# Design review: an antibody Fv against a bacterial helix-turn-helix protein

An aspartate projected from one of the target's helices into a cluster of antibody serines, with an arginine beside it and a glutamate a turn further along. The target was a bacterial helix-turn-helix protein, possibly a single domain of it. All structures and binding outcomes here were computed, not measured.

Target sequence: MKKGGEPDIRERFGAAVRDRRESLHLTQEEFADRAGIHRTYLSDIERGTRNPSLINIERVATALDLKPSELFKRIEQG

Starting Fv: VH: QVQLVESGGGSVQPGRSLRLSCEASGFSITWYRMHWVRQPPGKGLEWVSSISSSGSVTAYADSVKGRFTISRDNARNSLYLQMNSLRLEDTAFYYCAKEKPGSSDSGMALDYWGQGTLVTVSS VL: QSVLTQPPSASGTPGQRVTISCSGSSSNFGRGYVYWYQQLPGTAPKLLIYRNDERPSGVPDRFSGSRSGTSASLAISGLRSEDEADYYCAAEENPSSRRGVFGTGTKVTVL

The two are predicted to dock like this:
């Protein structure tokens, strides 16, 4: 029995980040300002083309009003 | 092998309701923003609604706001459109579409589409 | 009330270059992107161009997109009979609004 492939962790992380940012009604520019990270870097994260560092994962989570654990729970649950 | 299949279309009188379903196979909708787009026969495309991957953020065209409700069930791999208070101008083919990953800064990169289901509203 | 305006039709002979314009406003072309769709007769639309000028895998490079201010353009070089279709531009109405808009559509005829 074949199953549909799950996207890799960078893609799942990016989806969770994008979903949370949108729920907070933030533009990518506003989010980048909150996180102290360049907008292009955050756009790459949301697209799933960047493997962010642990430090940047924490910055992203903080800018989204989440603990890193809460953000990863969304990745695991969908 | 990726497939989106719409169902639930049909003919109804104005003021009535219909519920459309979209079943996905070959991928999980869990990770993607999903859309409904409609096309009156012989006419152009009209964006209807979208819903974020968790379902927490929805958006609607002005023409349907307050009457239509988009929802999703990620465990069933399904997208829905509840259409209430239907009008003659709601007659159209209704397409389910998947948003391409990494297009979050604008949101109109719809890379997979179903074949549509026809809704006819007539007296 | 946003509208993306396209010419209703365009035509060319095989081998020619055809361009299709898409006119928007600052509200829908601000910091967002333009997308293009091809709809062959009797089929669902297909994503042709995203983020102004990027092609999905499988789209020939004779299709190209461009954007300047509140205008965008799709170019089809080396026109072929299979390019006869309806073409739509699309965008978001405002940054982060998540409300989409399609253009009025252009029927391309290959003479």
């Amino acid at each position: 029995m074949k199953k549909g492939g799950e996207p890799d962790i960078r893609e799942r992380f990016g989806a969770a980040v994008r979903d949370r940012r949108e729920s907070l009604h933030l533009t990518q520019e506003e989010f980048a300002d909150r996180a102290g990270i360049h907008r292009t870097y955050l756009s790459d994260i949301e697209r799933g083309t960047r493997n962010p560092s642990l430090i940047n994962i924490e910055r992203v989570a903080t800018a989204l009003d989440l603990k890193p654990s809460e953000l990863f729970k969304r990745i695991e649950q969908g | 092998q990726v497939q989106l299949v719409e169902s639930g279309g049909g003919s109804v009188q104005p003021g009535r309701s219909l519920r459309l379903s979209c079943e996905a196979s070959g991928f999980s909708i869990t990770w993607y923003r999903m859309h409904w787009v409609r096309q009156p026969p012989g006419k152009g495309l009209e964006w209807v609604s979208s819903i974020s991957s968790s379902g927490s953020v929805t958006a609607y065209a002005d023409s349907v706001k307050g009457r239509f409700t988009i929802s999703r069930d990620n465990a069933r791999n399904s997208l829905y459109l509840q259409m209430n208070s239907l009008r003659l101008e709601d007659t159209a083919f209704y397409y389910c579409a998947k948003e391409k990953p990494g297009s979050s800064d604008s949101g109109m990169a719809l890379d997979y589409w179903g074949q549509g289901t026809l809704v006819t509203v007539s007296s | 009330q946003s509208v993306l305006t396209q010419p209703p039709s365009a035509s060319g002979t095989p081998g020619q270059r055809v361009t299709i314009s898409c006119s928007g406003s600052s509200s829908n072309f601000g910091r967002g992107y333009v997308y293009w769709y091809q709809q062959l007769p009797g089929t669902a639309p297909k994503l042709l161009i995203y983020r102004n000028d990027e092609r999905p895998s499988g789209v020939p490079d004779r299709f190209s997109g461009s954007r300047s201010g509140t205008s965008a353009s799709l170019a089809i070089s080396g026109l072929r009979s299979e390019d006869e279709a309806d073409y739509y531009c699309a965008a978001e109405e405002n940054p982060s609004s998540r409300r989409g808009v399609f253009g009025t559509g252009t029927k391309v005829t290959v003479l």

Binder residues carry H: or L: for the heavy or light chain, and target residues have no prefix. Numbering is sequential along each chain and follows no antibody scheme.

In the starting model, H:S52, H:S53 and H:S54 hydrogen-bonded to that aspartate, D19. H:W31 lay across a neighbouring patch, while H:R33 and L:R98 formed salt bridges with E22. Each variant was built on and compared with the incumbent, the best design up to that point.

## 1. L:R98→Y

With L:R98→Y, predicted binding improved over the starting design. This CDR-L3 position gave up its salt bridge to E22, but the tyrosine still rested against that residue. Elsewhere, H:S104 gained a backbone hydrogen bond to Q28, H:D105 met T27, and H:V57 left S23. Since H:R33 already paired with E22, a second arginine may have been less useful than a ring. The substitution was kept.

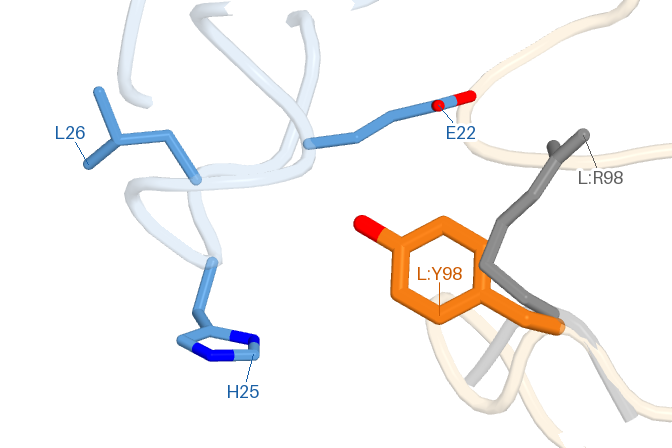
L:R98→Y near E22, H25 and L26, with the old side chain gray, the new one orange and target residues blue. The close-ups each come from a single predicted structure, whose polar contacts are dashed; only those that persist from model to model count as bonds in the text.

## 2. H:W31→Q

Predicted affinity for the H:W31→Q variant fell sharply. The CDR-H1 tryptophan had covered P7, R12, A15, I75 and G78, and with glutamine the Fv could not be placed reliably. A smaller, polar amide probably could not replace the broad indole on this largely nonpolar surface. The tryptophan stayed.

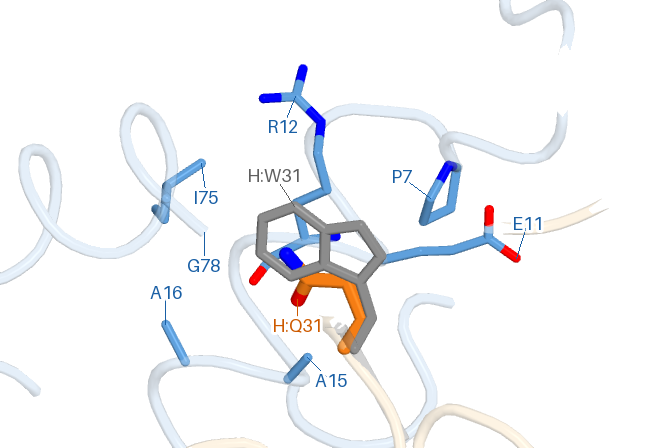
H:W31→Q laid onto the earlier pose, with P7, R12, A15, I75 and G78.

## 3. H:S56→R/H:V57→F

Carrying H:S56→R/H:V57→F, the modelled complex appeared far less stable than the incumbent. In CDR-H2, H:S56 had skimmed D19 and S23, and H:V57 had sat against E22. The variant's binding mode was uncertain. Added bulk may have crowded the loop against the helix, but neither substitution was tested alone, and both were dropped.

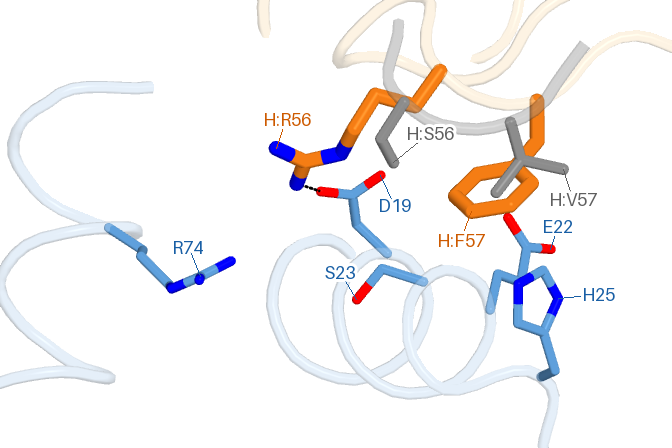
H:S56→R/H:V57→F beside D19, E22 and S23.

## 4. H:S53→K

Once H:S53→K was made, the predicted interaction was severely undermined. This CDR-H2 serine had hydrogen-bonded to D19 through both backbone and hydroxyl, whereas lysine gave no dependable structure and was rejected. Although lysine might seem a natural partner for aspartate, its charge may have landed near the nonpolar A15 and A16 or the positive R74.

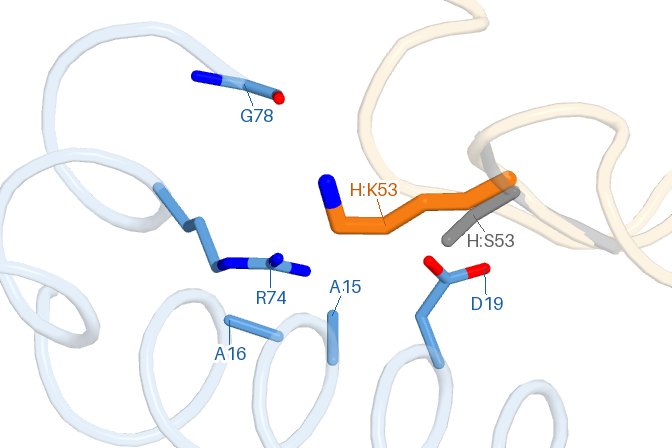
H:S53→K with A15, A16, D19 and R74.

## 5. H:Y32→L

The computed change in binding for H:Y32→L was a decrease. The CDR-H1 tyrosine had only grazed P7, and the variant's placement was unresolved, so the contacts did not explain the loss. The tyrosine, which was retained, may have supported the loop that presented H:W31.

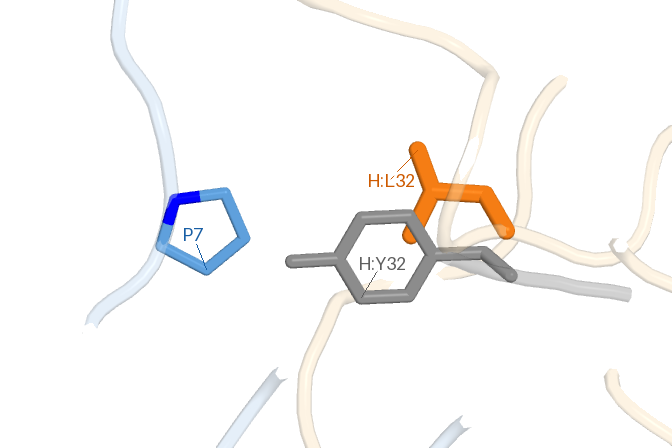
H:Y32→L next to P7.

## 6. H:S54→T

With H:S54→T, predicted binding deteriorated greatly. The serine had engaged D19 from CDR-H2 through backbone and side-chain hydrogen bonds, and no trustworthy arrangement emerged with threonine. Threonine keeps a hydroxyl, but its branching methyl may have disturbed the geometry those bonds needed. The incumbent stood.

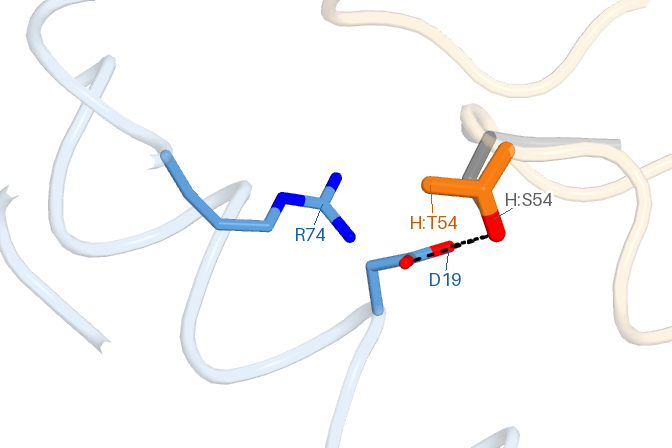
H:S54→T beside D19 and R74.

## 7. H:Y32→P/H:E99→K/L:R31→Y

Predicted affinity for the H:Y32→P/H:E99→K/L:R31→Y variant dropped steeply. In the incumbent, H:E99 in CDR-H3 formed a salt bridge with R18, L:R31 in CDR-L1 formed one with E29, and H:Y32 brushed P7. The variant could not be positioned with confidence and was discarded. Charge reversal opposite R18, loss of the E29 pairing and proline strain in CDR-H1 were all plausible causes that could not be separated.

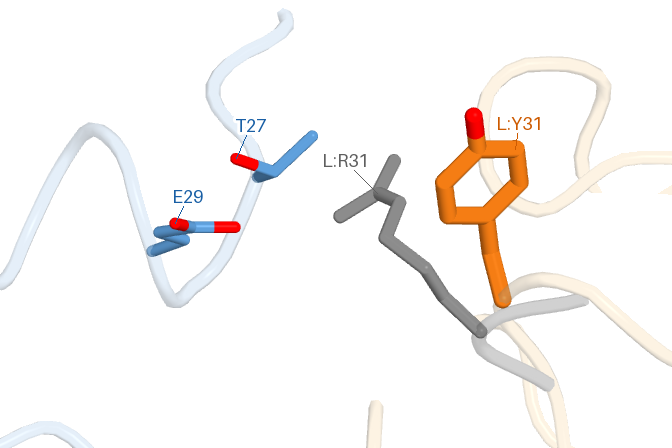
L:R31→Y laid onto the earlier pose, near T27 and E29.

## 8. H:S106→P/L:R31→I

Carrying H:S106→P/L:R31→I, the complex was predicted to be much less stable. H:S106 in CDR-H3 had been at the edge of R18, and L:R31 had paired with E29; the new contacts could not be established. Proline removes a backbone hydrogen-bond donor and isoleucine cannot form a salt bridge, so either might have been responsible. Neither was kept.

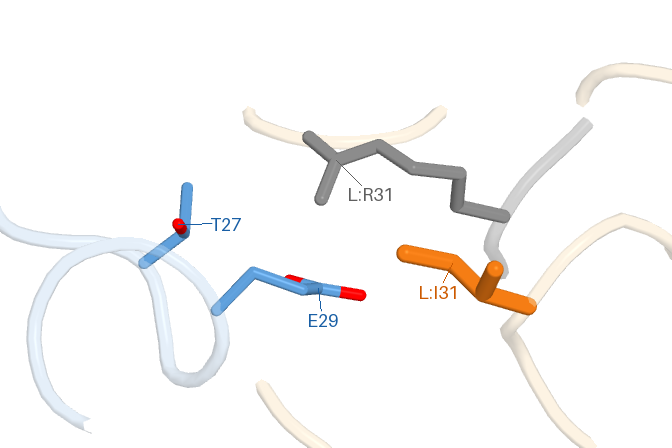
L:R31→I near T27 and E29.

## 9. H:S53→R

Making H:S53→R greatly weakened the modelled interaction. The hydroxyl that had bonded to D19 was gone, and the Fv again found no well-defined position. Together with the lysine result, this suggested that a long, positively charged side chain did not suit the site, despite the nearby acid. The incumbent was unchanged.

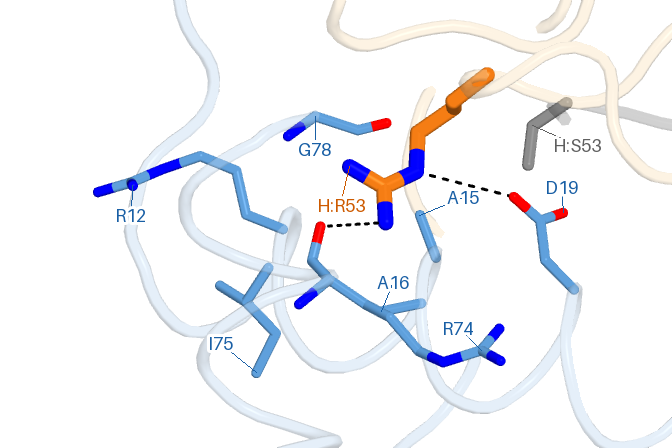
H:S53→R among R12, A15, A16, D19 and R74.

## 10. H:T30→S/H:Y32→W

For H:T30→S/H:Y32→W, the computed effect was a decrease in binding. In CDR-H1, the tryptophan made fuller contact with P7 than tyrosine had, but serine kept little of threonine's contact with G78. H:S104 also lost its backbone hydrogen bond to Q28. These losses may have outweighed the gain at P7, and the pair was set aside.

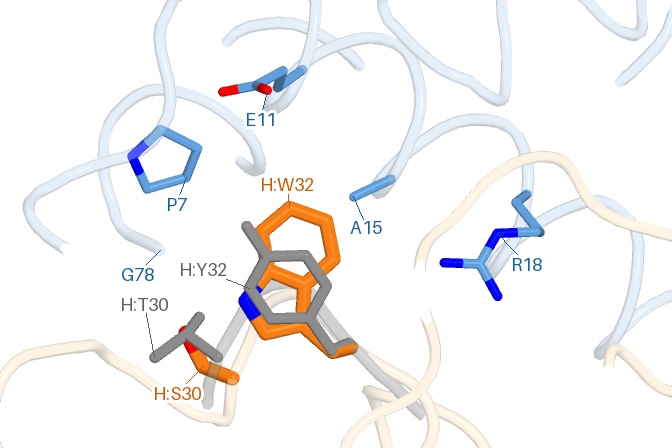
H:T30→S/H:Y32→W with P7, E11, A15, R18 and G78.

## 11. H:S103→G

With H:S103→G, predicted binding improved. The CDR-H3 serine had made only glancing contact with Q28, whereas glycine formed a backbone hydrogen bond to S43. Glycine's small size and conformational freedom probably let the main chain approach the target. This variant became the incumbent.

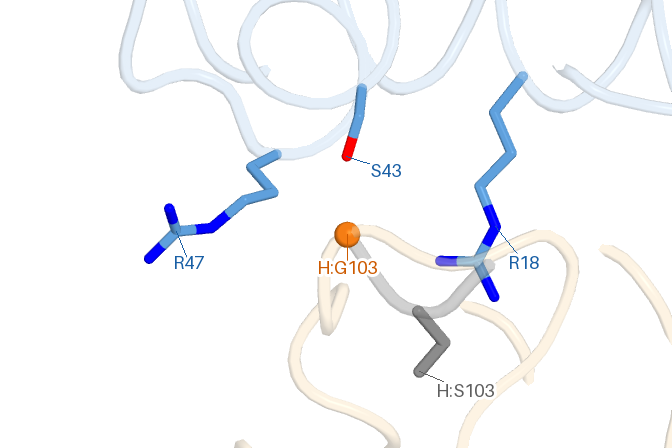
H:S103→G near R18, S43 and R47.

## 12. H:G107→I/L:S96→N

Predicted affinity for the H:G107→I/L:S96→N variant went up. In CDR-H3, isoleucine just reached R18 where glycine had made no lasting contact. In CDR-L3, asparagine settled against T27, which serine had scarcely met.

The Fv also shifted on the target. H:S106 and the backbone of H:G102 gained hydrogen bonds to R18, H:D105 exchanged its T27 and Q28 contacts for a salt bridge with R47, and H:G103 lost its bond to S43. The benefit may have come from this rearrangement, and neither substitution could be credited alone. Both were carried forward.

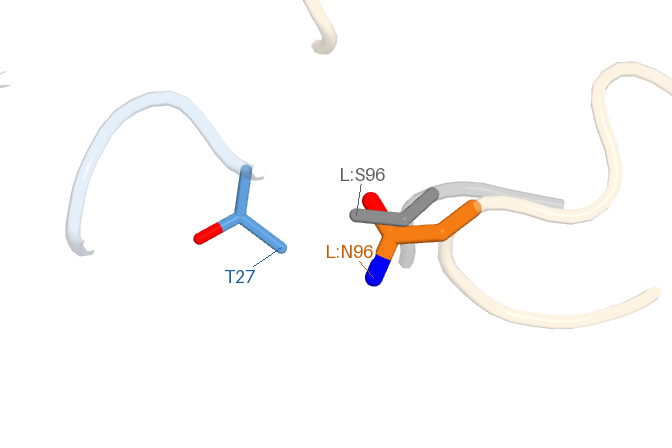
L:S96→N beside T27.

## 13. H:S53→M/H:P101→I

Carrying H:S53→M/H:P101→I, the modelled complex appeared about as stable as the incumbent. Methionine lost the hydroxyl bond to D19 but kept the backbone bond and lay along A15, A16 and D19. In CDR-H3, isoleucine contacted P7 and E11, where proline had contacted R47. H:W31 lost A15, and H:V2 picked up M1.

Gains and losses seemed to cancel, so the pair was not adopted. Tolerance of methionine hinted that charge, more than length, had troubled lysine and arginine at this position, although the surrounding design had changed since those variants.

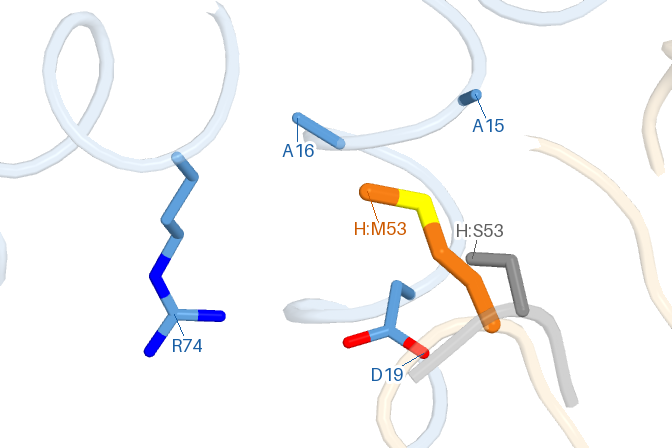
H:S53→M with A15, A16, D19 and R74.

## 14. L:R31→S

Once L:R31→S was made, the predicted interaction was essentially preserved. Neither residue held a persistent target contact, because the earlier salt bridge from this CDR-L1 position to E29 was already absent. The arginine therefore looked dispensable in this pose, which did not settle its role in variants 7 and 8. The incumbent stayed.

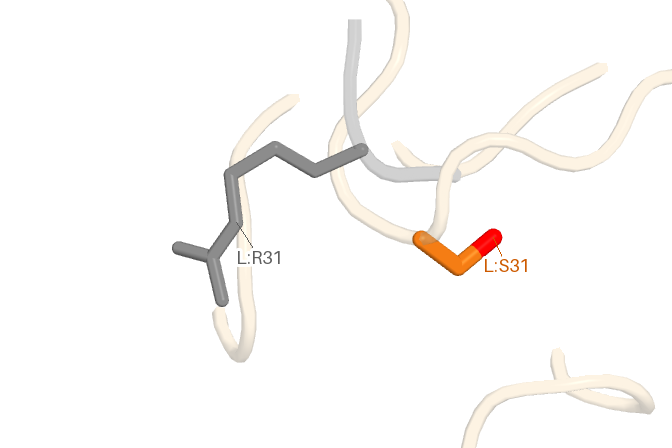
L:R31→S with the old binder laid onto the new pose and no target residue close enough to draw.

## 15. H:D105→N/L:R51→T

The computed change in binding for H:D105→N/L:R51→T was a large decrease. H:D105 in CDR-H3 had formed a salt bridge with R47, while L:R51 in CDR-L2 had held a like charge near it. Neither replacement engaged the target steadily, and H:S106 lost its hydrogen bond to R18. Any relief of repulsion may have been outweighed by losing the acid, though the substitutions were not separated. Both were rejected.

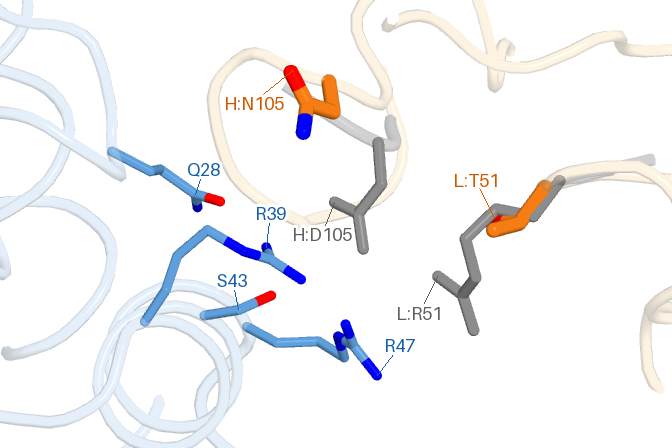
H:D105→N/L:R51→T with Q28, R39, S43 and R47.

## 16. H:S54→H

With H:S54→H, predicted binding deteriorated sharply. Histidine kept backbone and side-chain hydrogen bonds to D19, leaned on D19 and G78, and bonded to the G78 backbone. These richer contacts did not explain the result. As threonine had also fared badly, the position probably favored serine's compact geometry, and serine was retained.

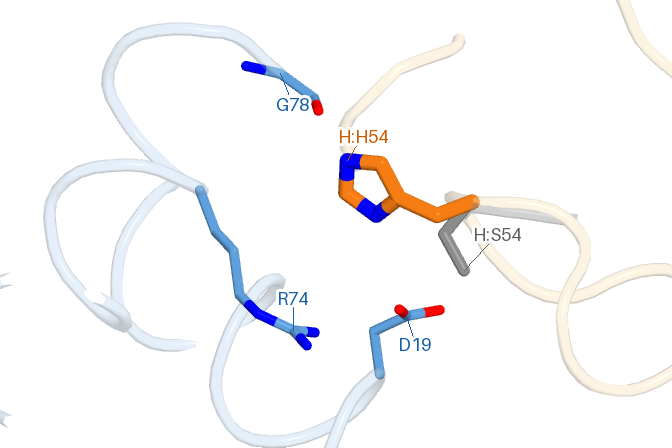
H:S54→H near D19, R74 and G78.

## 17. H:S53→M/H:P101→I/L:E92→D

Predicted affinity for the H:S53→M/H:P101→I/L:E92→D variant rose. As in variant 13, methionine traded the hydroxyl bond for contact along A15, A16 and D19, isoleucine met P7 and E11 in place of R47, and H:W31 left A15. This time H:S104 gained a hydrogen bond to S43, and the H:S104 and H:S106 backbones bonded to R18. H:G102 released R18, and H:D105 lost its R47 salt bridge.

Only L:E92→D distinguished this design from variant 13, so it tipped the balance in this background. Neither acid at that CDR-L3 position made steady target contact, which suggested an indirect effect, perhaps on the seating of CDR-H3. All three substitutions were adopted.

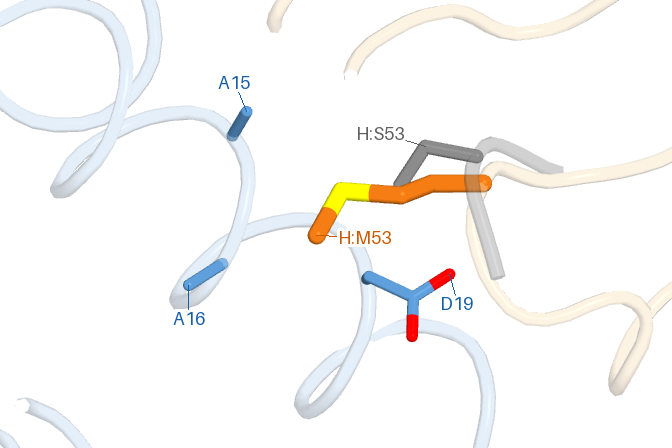
H:S53→M alongside A15, A16 and D19.

## 18. H:E99→F

Carrying H:E99→F, the complex was predicted to be far less stable. The CDR-H3 glutamate's salt bridge with R18 gave way to marginal contact from the ring, and H:S104 lost its hydrogen bond to Q28. New contacts from H:F27 and H:K98 to M1 did not compensate. R18 probably needed an acidic partner here, a reading also consistent with variant 7. The glutamate stayed.

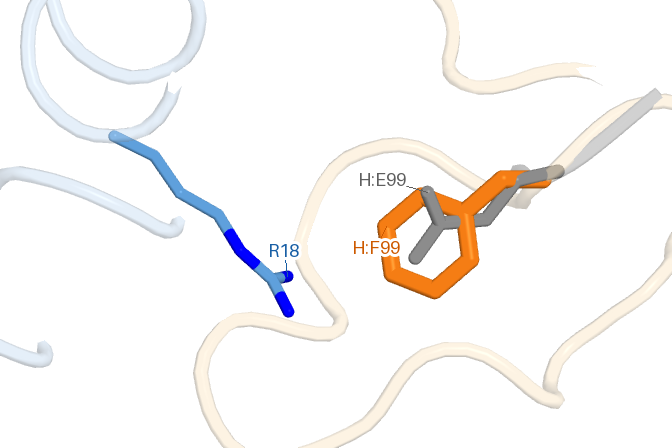
H:E99→F beside R18.

## The resulting design

Variant 17 was the best overall, with predicted binding far better than the start. It carried H:S53→M/H:P101→I/H:S103→G/H:G107→I and L:E92→D/L:S96→N/L:R98→Y, and its interface was modelled with confidence.

Final Fv: VH: QVQLVESGGGSVQPGRSLRLSCEASGFSITWYRMHWVRQPPGKGLEWVSSISMSGSVTAYADSVKGRFTISRDNARNSLYLQMNSLRLEDTAFYYCAKEKIGGSDSIMALDYWGQGTLVTVSS VL: QSVLTQPPSASGTPGQRVTISCSGSSSNFGRGYVYWYQQLPGTAPKLLIYRNDERPSGVPDRFSGSRSGTSASLAISGLRSEDEADYYCAADENPNSYRGVFGTGTKVTVL

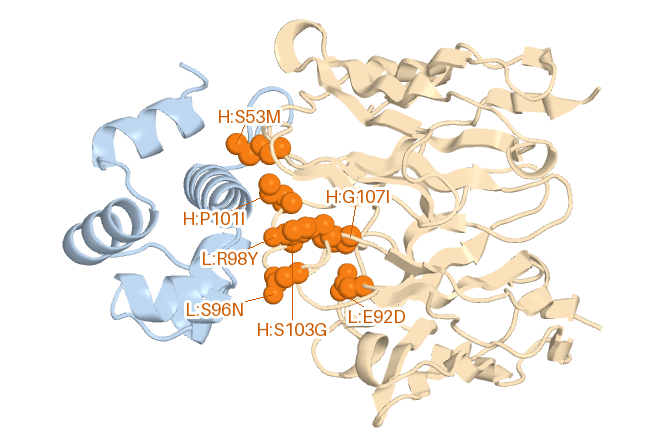
The whole final complex, with the target pale blue, the binder pale orange and side chains that differ from the start as orange spheres.

## What this target wants from a binder

The predictions most clearly favored a large aromatic at H:W31 over P7, R12 and I75, a small hydroxyl at H:S54 for D19, and an acid at H:E99 opposite R18. Every single substitution tried at these positions caused a large predicted loss.

Beside D19, heavy-chain position 53 accepted serine or methionine, both uncharged and both preserving the backbone hydrogen bond. E22 was well served by a salt bridge from H:R33, with neutral contacts from H:V57 and L:Y98. In CDR-H3, the models favored glycine at H:G103 and a loop that offered its backbone to R18, with H:S104 bonding to Q28 and S43 and H:I101 covering P7 and E11. The acid at H:D105, which finally paired with R39, also looked worth keeping, although the evidence came from a double substitution.

The predictions argued against lysine or arginine at heavy-chain position 53 and against enlarging H:S54. Less conclusively, they disfavored replacing H:Y32 or adding bulk at H:S56 and H:V57 together. Extra contacts alone did not ensure better predicted binding, while small changes in and around the CDR3 loops repeatedly accompanied it.